A methionine on one of the helices of the target, an ATP-binding protein, offered a greasy patch among charged neighbours, with loops on either side. The starting design, a minibinder of 71 residues, laid its first helix across this methionine and its second against one of the loops.

Target sequence: MIVWLNGTHGVGKTTTSALVQQLIPDSRVFDAEKVGETLMDITPGLPATDNFQHWPPWRQLVVETARRVLDYTGGTLVMPMTVLVEQYWREISTGLAHHAIPVRHFVLHADEDTLRGRIEGEHPVPSPFRLQYLKPYAEAARTWLHAEAEVVDTTHLTPAQAAMRIVRATREGSGIPPQESD

Starting design: DRRRRIARLEDEHEEAMRRLRREMQFTLWGVELRYGGEERARAARATVEQYAGSFAVQIQYFREELAAILQ

Predicted complex (target, then binder):
């Protein structure tokens, strides 16, 4: 299965995904950004874009990579990846569903002031580039993302607390009883 | 201990450097898509200069943090 951690910069996707992986037996982190980086390294370069998600191959290869790995190993992929364009999420989720891959879609959320504070407080080099995602995130959250995904409000949570909520929700939604409690 | 702290610092530094390189590349592609002629060249140079500064700050931060661990 796939546990997808969506959300914008400043929400702690990378840290939370590592903690979720440690808590789910037989799981691996698949950082779909690495697929984008592979495509960026093709020479001569692919058509220029300001977001590698605009390349159809990125959306297709994310699905194919997840499918092939899950076919080979079974178990769970924890996938930290920001996807704010509804059409791109629908394409990916449809591709995964075509291969009968269950997906639990979580969005790590915080209010805009908290997100801005976390991004601007990044040390030593804050990134104005990352701030540009605050408006697209708010729009996606308002129009489709919070209806589509299970929302985890991280405004007052540590990454460990967020990870525990995700793992608990994943276990309860799967119908698998706690092994150690029985 | 000191080994675990160094390993964490190295991982964080590598991720920060990858982030900066990626953001610079997307900014340069945005310049290519939006500008032409001399204006494109000026915007591209400004972008490279900004990120050169950002890389230098990140590298100096790494060196200072490593020195602090090793003292």
């Amino acid at each position: 299965m796939i546990v997808w951690l969506n959300g914008t910069h400043g929400v702690g996707k990378t840290t939370t995904s590592a903690l979720v992986q440690q808590l789910i037996p037989d799981s691996r982190v698949f950082d779909a950004e690495k697929v984008g980086e592979t495509l960026m390294d093709i020479t001569p370069g692919l058509p220029a874009t300001d977001n590698f998600q605009h390349w159809p191959p990125w959306r297709q290869l994310v699905v194919e990579t997840a499918r092939r790995v899950l076919d080979y190993t079974g178990g769970t992929l924890v996938m930290p990846m920001t996807v704010l364009v509804e059409q791109y999420w629908r394409e990916i989720s449809t591709g995964l569903a075509h291969h009968a891959i269950p997906v639990r879609h979580f969005v790590l959320h915080a209010d805009e002031d908290t997100l801005r504070g976390r991004i601007e407080g990044e040390h030593p080099v804050p990134s104005p580039f990352r701030l540009q995602y605050l408006k697209p995130y708010a729009e996606a959250a308002r129009t489709w993302l919070h209806a589509e995904a299970e929302v985890v409000d991280t405004t007052h949570l540590t990454p460990a607390q967020a990870a525990m909520r995700i793992v608990r929700a994943t276990r309860e939604g799967s119908g698998i009883p706690p092994q150690e409690s029985d | 201990d000191r080994r675990r702290r160094i390993a964490r610092l190295e991982d964080e530094h590598e991720e920060a450097m990858r982030r900066l390189r990626r953001e610079m590349q997307f900014t340069l592609w945005g310049v290519e898509l939006r500008y032409g002629g001399e204006e494109r060249a000026r915007a591209a140079r400004a972008t490279v200069e900004q990120y050169a500064g950002s890389f230098a700050v990140q590298i100096q931060y790494f060196r200072e943090e490593l020195a602090a661990i090793l003292q």

All structures and binding outcomes described here were computed, and none was measured. Each design was made from the current lead, initially the starting design, and compared with it.

## Position 32

Changing glutamate 32 to valine lowered predicted affinity. This first-helix glutamate had only grazed target Ala48, and with valine the binder could not be placed reliably. So faint a contact did not explain the loss.

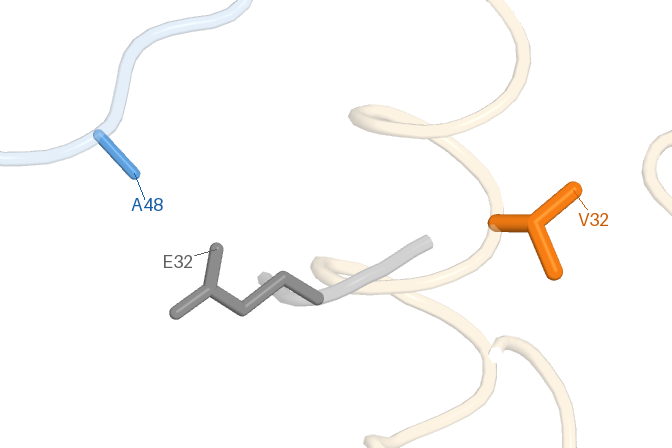
Glutamate 32 to valine near target Ala48, with the old side chain gray, the new one orange and target residues blue. Here and below, any dashes link polar atoms that lie close in one sampled model; some don't hold up in repeat predictions, and the text doesn't count them.

## Position 25

With glutamine 25 changed to lysine, predicted affinity was about the same. Both side chains lay against target Met40 from the first helix. Lysine added a hydrogen bond to that residue's backbone, to no evident benefit, and was not kept.

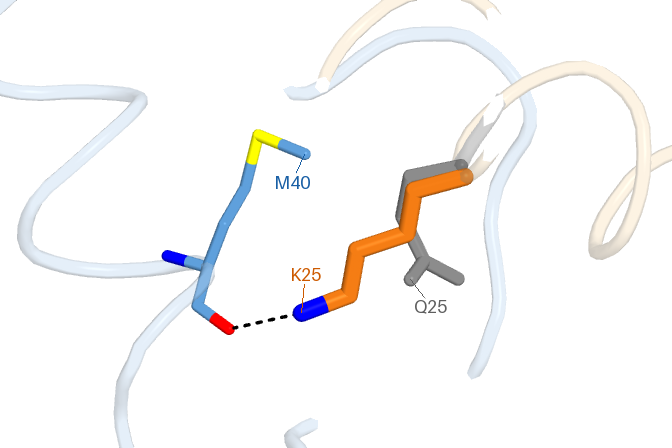
Glutamine 25 to lysine beside target Met40.

## Positions 23 and 32

Glutamate 23 to glutamine, together with glutamate 32 to aspartate, was predicted to weaken binding. On the first helix, Glu23 had hydrogen-bonded to target Ser127, rested on Phe129 and formed a salt bridge with Arg130. The variant had no dependable binding mode. Neutral glutamine cannot form that bridge, but the shortening at position 32 may also have mattered.

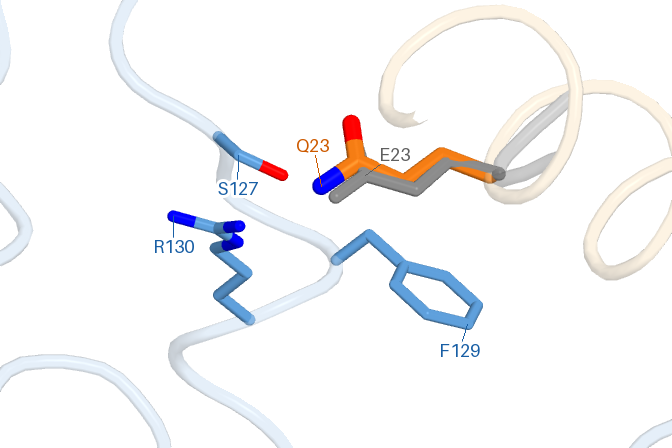
Glutamate 23 to glutamine near target Ser127, Phe129 and Arg130.

## Position 3

Changing arginine 3 to leucine made no appreciable difference to predicted affinity. Neither residue, near the start of the first helix, kept any contact with the target. The current lead stood.

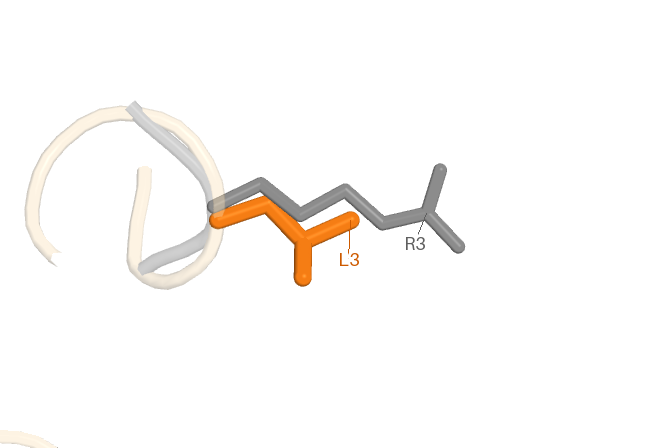
Arginine 3 to leucine, with no target residue close enough to show.

## Positions 54 and 57

Serine 54 to aspartate and valine 57 to threonine were together predicted to strengthen binding. On the second helix, Ser54 had only brushed target Val125, whereas Asp54 settled against it. Thr57 kept valine's contact with Val125 but lost target Pro124. Elsewhere, binder Leu33 gained contact with target Ala48. The binder may have seated better, though neither change could be credited alone. This design became the current lead.

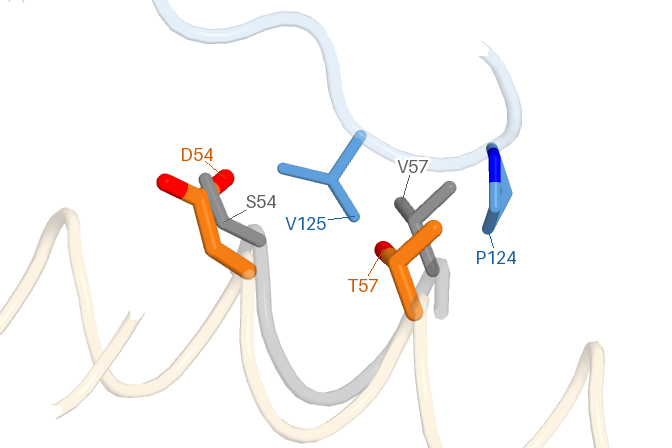
Serine 54 to aspartate and valine 57 to threonine beside target Pro124 and Val125.

## Positions 20 and 61

Predicted affinity was lower after changing leucine 20 to phenylalanine and tyrosine 61 to phenylalanine. Phe20, on the first helix, pressed against target Val125, which leucine had hardly reached. Phe61, on the second, kept tyrosine's contacts with target His123 and Pro124.

Elsewhere, binder Arg18 lost its salt bridge to target Glu37, Arg19 its hydrogen bond to the Val125 backbone, and Leu33 its contact with Ala48. Added bulk may have displaced the first helix, although the missing tyrosine hydroxyl could not be excluded as a cause.

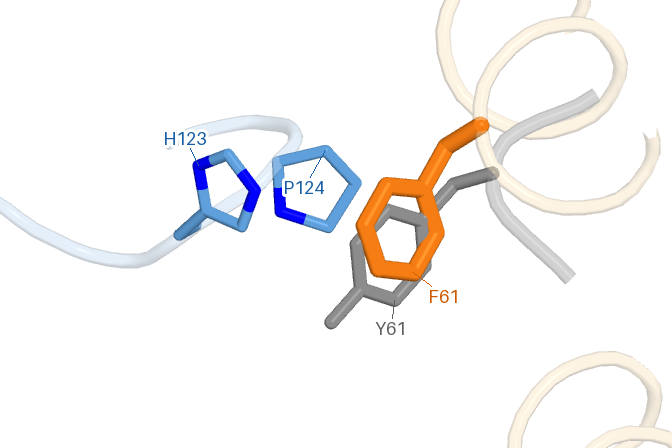
Tyrosine 61 to phenylalanine beside target His123 and Pro124.

## Position 32 revisited

Changing glutamate 32 to phenylalanine was expected to hurt greatly, and no credible complex emerged. Both a small and a large hydrophobic residue had now fared worse than glutamate. Its charge or its compatibility with a helix may have mattered, since its slight contact with target Ala48 offered little explanation.

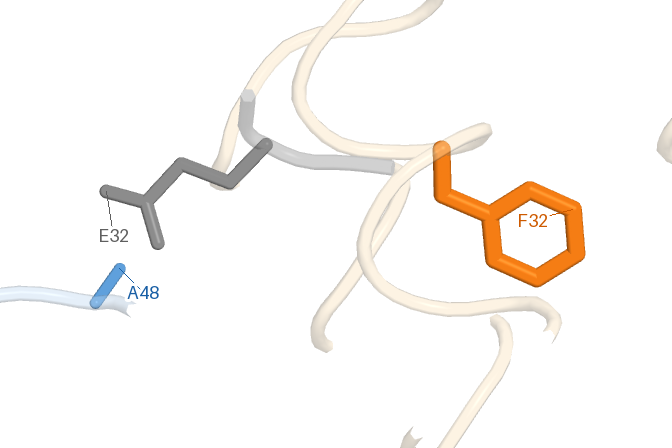
Glutamate 32 to phenylalanine near target Ala48.

## Position 23

With glutamate 23 changed to leucine, predicted affinity was far lower. The binder's placement became uncertain. Leucine might suit the ring of target Phe129, but it can neither hydrogen-bond to Ser127 nor pair with Arg130, which suggested that this spot needed the carboxylate.

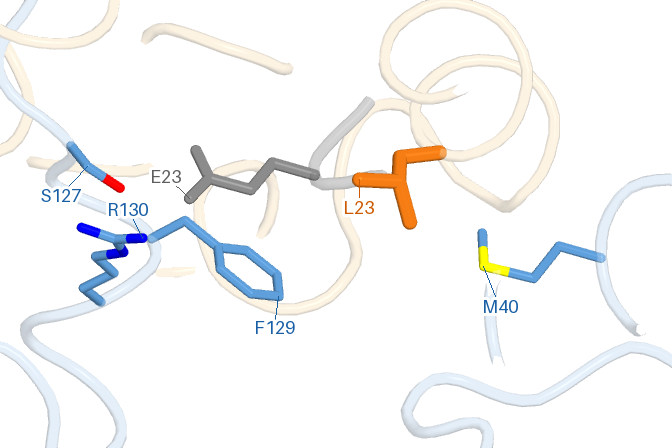
Glutamate 23 to leucine near target Met40, Ser127, Phe129 and Arg130.

## Positions 22 and 33

Arginine 22 to glutamine, combined with leucine 33 to methionine, was predicted to weaken binding severely. On the first helix, Arg22 had lain against target Met40 and formed salt bridges with Glu33 and Glu37, while Leu33 had covered target Ala48 and Thr49. The variant could not be positioned with confidence. Losing a positive charge between acidic residues was a plausible cause, though the methionine's share was unknown.

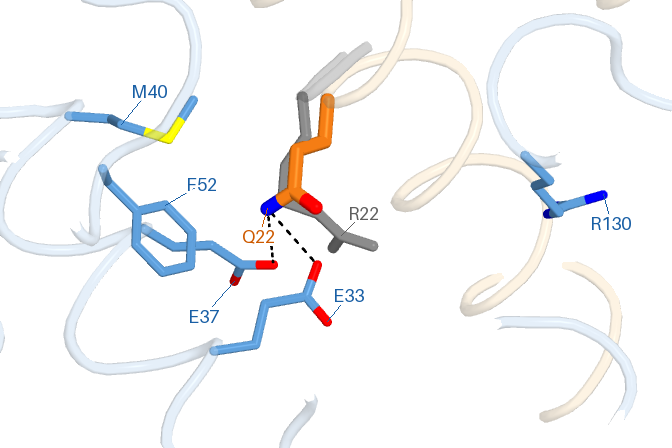
Arginine 22 to glutamine near target Glu33, Glu37, Met40, Phe52 and Arg130.

## Positions 18 and 58

Changing arginine 18 to glutamate and glutamine 58 to asparagine gave much lower predicted affinity. Arg18, on the first helix, had paired with target Glu37 despite the nearby positive charge of Lys34. Gln58, on the second, had leaned on target Pro124. No reliable arrangement remained. Glutamate could repel Glu37, and the shorter asparagine might miss the proline, but these effects were not separated.

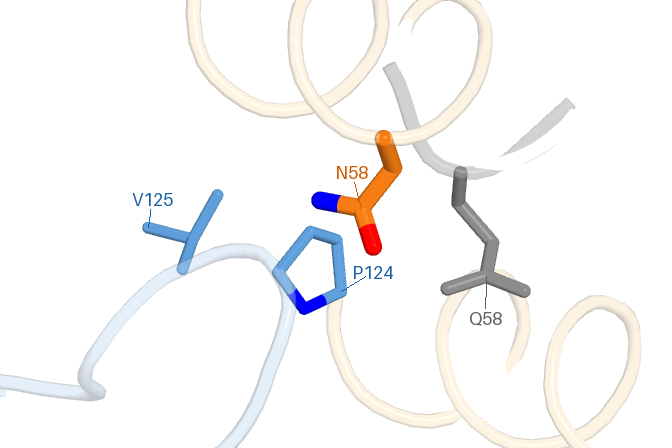
Glutamine 58 to asparagine near target Pro124 and Val125.

## Position 19

Arginine 19 to glutamine was expected to hurt. From the first helix, arginine had hydrogen-bonded to target Ser127 and the Val125 backbone while lying against Arg130. Glutamine kept only the Arg130 contact, and binder Arg18 also lost its bridge to target Glu37. Arginine's reach and hydrogen bonding apparently outweighed the cost of a neighbouring positive charge.

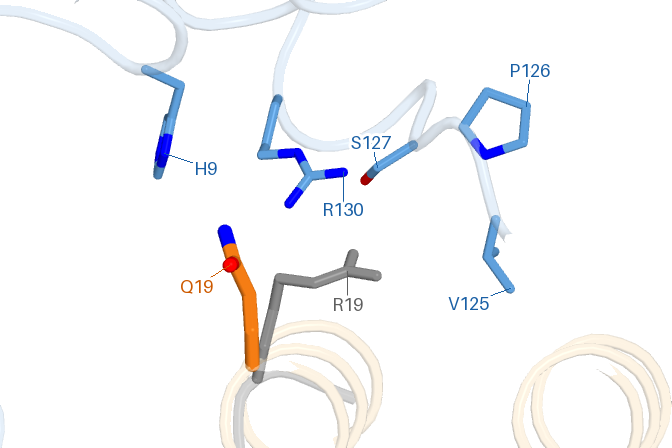
Arginine 19 to glutamine beside target Val125, Ser127 and Arg130.

## Position 29

Changing tryptophan 29 to glycine raised predicted affinity. The first-helix tryptophan had spread over target Met40, Ala48, Thr49 and Trp55, whereas glycine only skimmed Ala48 and Thr49. However, binder Arg18 gained a salt bridge with target Asp31 and contact with Lys34, and binder Glu32 closed in on Ala48.

Glycine usually destabilizes a helix, but here removing the large ring may have let the helix sit better along its length. This design became the current lead.

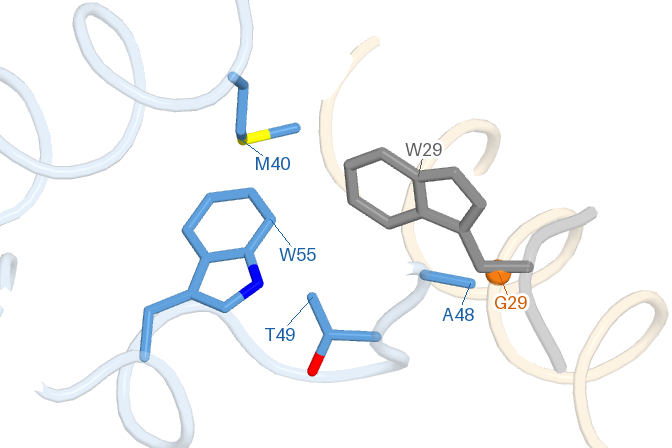
Tryptophan 29 to glycine beside target Met40, Ala48, Thr49 and Trp55.

## Position 18

Predicted affinity fell when arginine 18 was changed to isoleucine. Arginine had bridged to target Asp31 and Glu37 and rested on Lys34, while isoleucine made no lasting contact. As the earlier glutamate design had suggested, this position seemed to need a long, positive side chain.

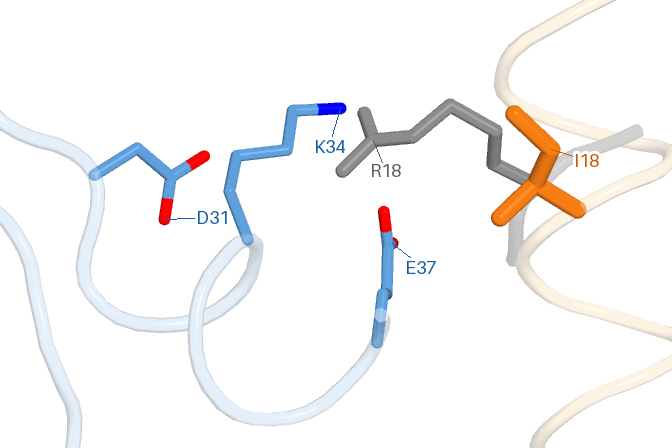
Arginine 18 to isoleucine near target Asp31, Lys34 and Glu37.

## Position 26

Phenylalanine 26 to leucine was expected to help. In the middle of the first helix's binding face, leucine touched the same target residues as the ring had: Met40, Asp50, Asn51, Phe52 and Phe129. Binder Arg22 now lay against target Met40 and Phe52, giving up close packing with Glu37 while keeping the salt bridge. The smaller hydrophobic side chain perhaps filled the hollow while leaving its neighbour more room. It was carried into the new current lead.

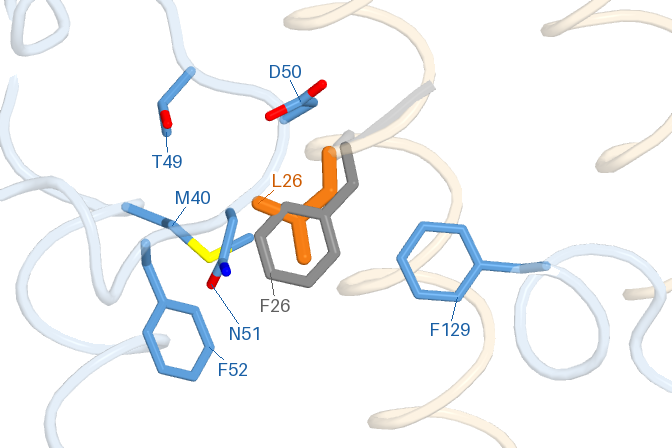
Phenylalanine 26 to leucine among target Met40, Thr49, Asp50, Asn51, Phe52 and Phe129.

## Position 53

Glycine 53 to arginine left predicted affinity essentially unchanged. Neither residue engaged the target from this second-helix position. A salt bridge between binder Arg34 and target Asp50 disappeared without evident cost, and the current lead was retained.

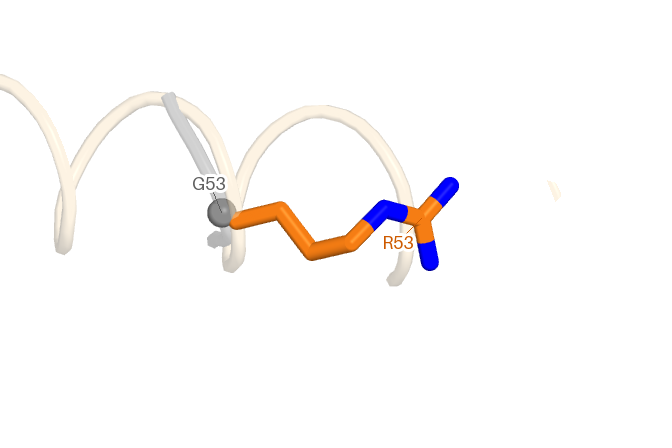
Glycine 53 to arginine, with no target residue close enough to show.

## Position 22

Changing arginine 22 to glutamate was predicted to weaken binding sharply. Arginine had paired with target Glu33 and Glu37 and lain along Met40 and Phe52, and with glutamate there was no trustworthy model of the complex. The reversed charge probably turned attraction into repulsion. Together with the earlier glutamine design, this pointed to a need for positive charge.

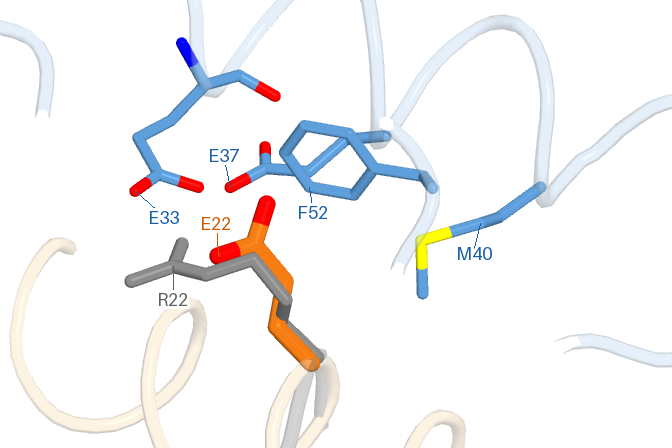
Arginine 22 to glutamate near target Glu33, Glu37, Met40 and Phe52.

## Position 23 revisited

Glutamate 23 to valine gave far lower predicted affinity. Valine still touched target Phe129 but lost the hydrogen bond to Ser127 and the salt bridge with Arg130. Binder Arg18 also drew away from target Asp31 and Lys34. Like glutamine and leucine before it, valine lacked the negative charge that appeared to anchor this part of the helix.

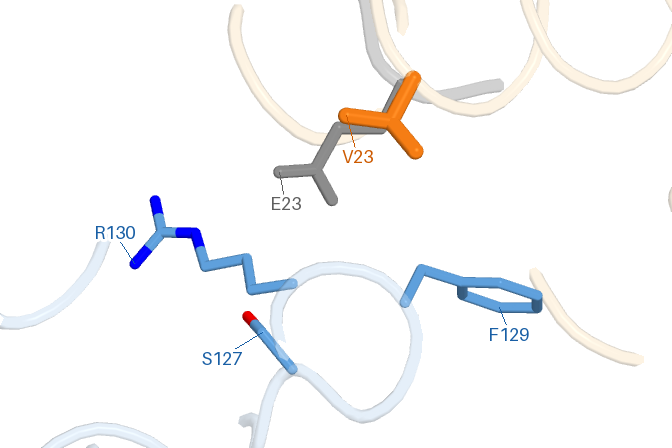
Glutamate 23 to valine beside target Ser127, Phe129 and Arg130.

## What the predictions favored

The best design carried serine 54 to aspartate, valine 57 to threonine, tryptophan 29 to glycine and phenylalanine 26 to leucine. Its predicted affinity was far higher than that of the starting design, and its interface was modelled with confidence.

Final design: DRRRRIARLEDEHEEAMRRLRREMQLTLGGVELRYGGEERARAARATVEQYAGDFATQIQYFREELAAILQ

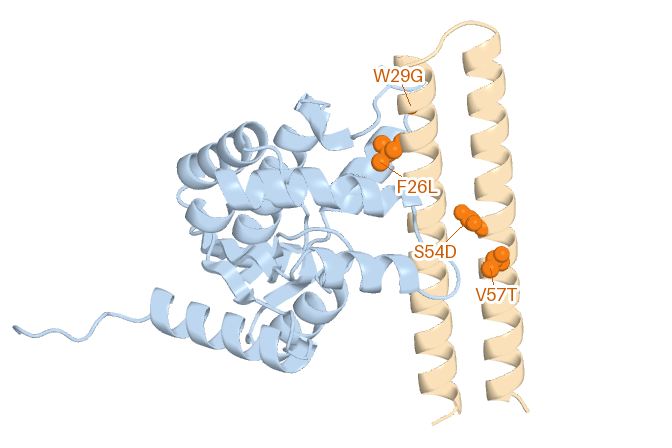
The final complex, with the target pale blue, the binder pale orange and side chains that differ from the start as orange spheres.

The predictions favored a first helix whose charges matched the target's. Binder Arg18 served target Asp31 and Glu37, Arg22 served Glu33 and Glu37, and Glu23 served Ser127 and Arg130. Binder Arg19 supplied long-reaching hydrogen bonds to the loop holding target Val125 and Ser127.

Around target Met40, they favored modest bulk: leucine over phenylalanine at binder position 26, and glycine over tryptophan at 29. Binder Leu33 covered target Ala48 and Thr49. On the second helix, Asp54 and Thr57 were favored as a pair against target Val125, with Gln58 and Tyr61 resting on Pro124. The changes tried at binder positions 3, 25 and 53 made little difference.

The designs to avoid, by these predictions, were those that removed or reversed the charges at binder positions 18, 19, 22 and 23, put a hydrophobic residue in place of Glu32, or combined phenylalanines at 20 and 61.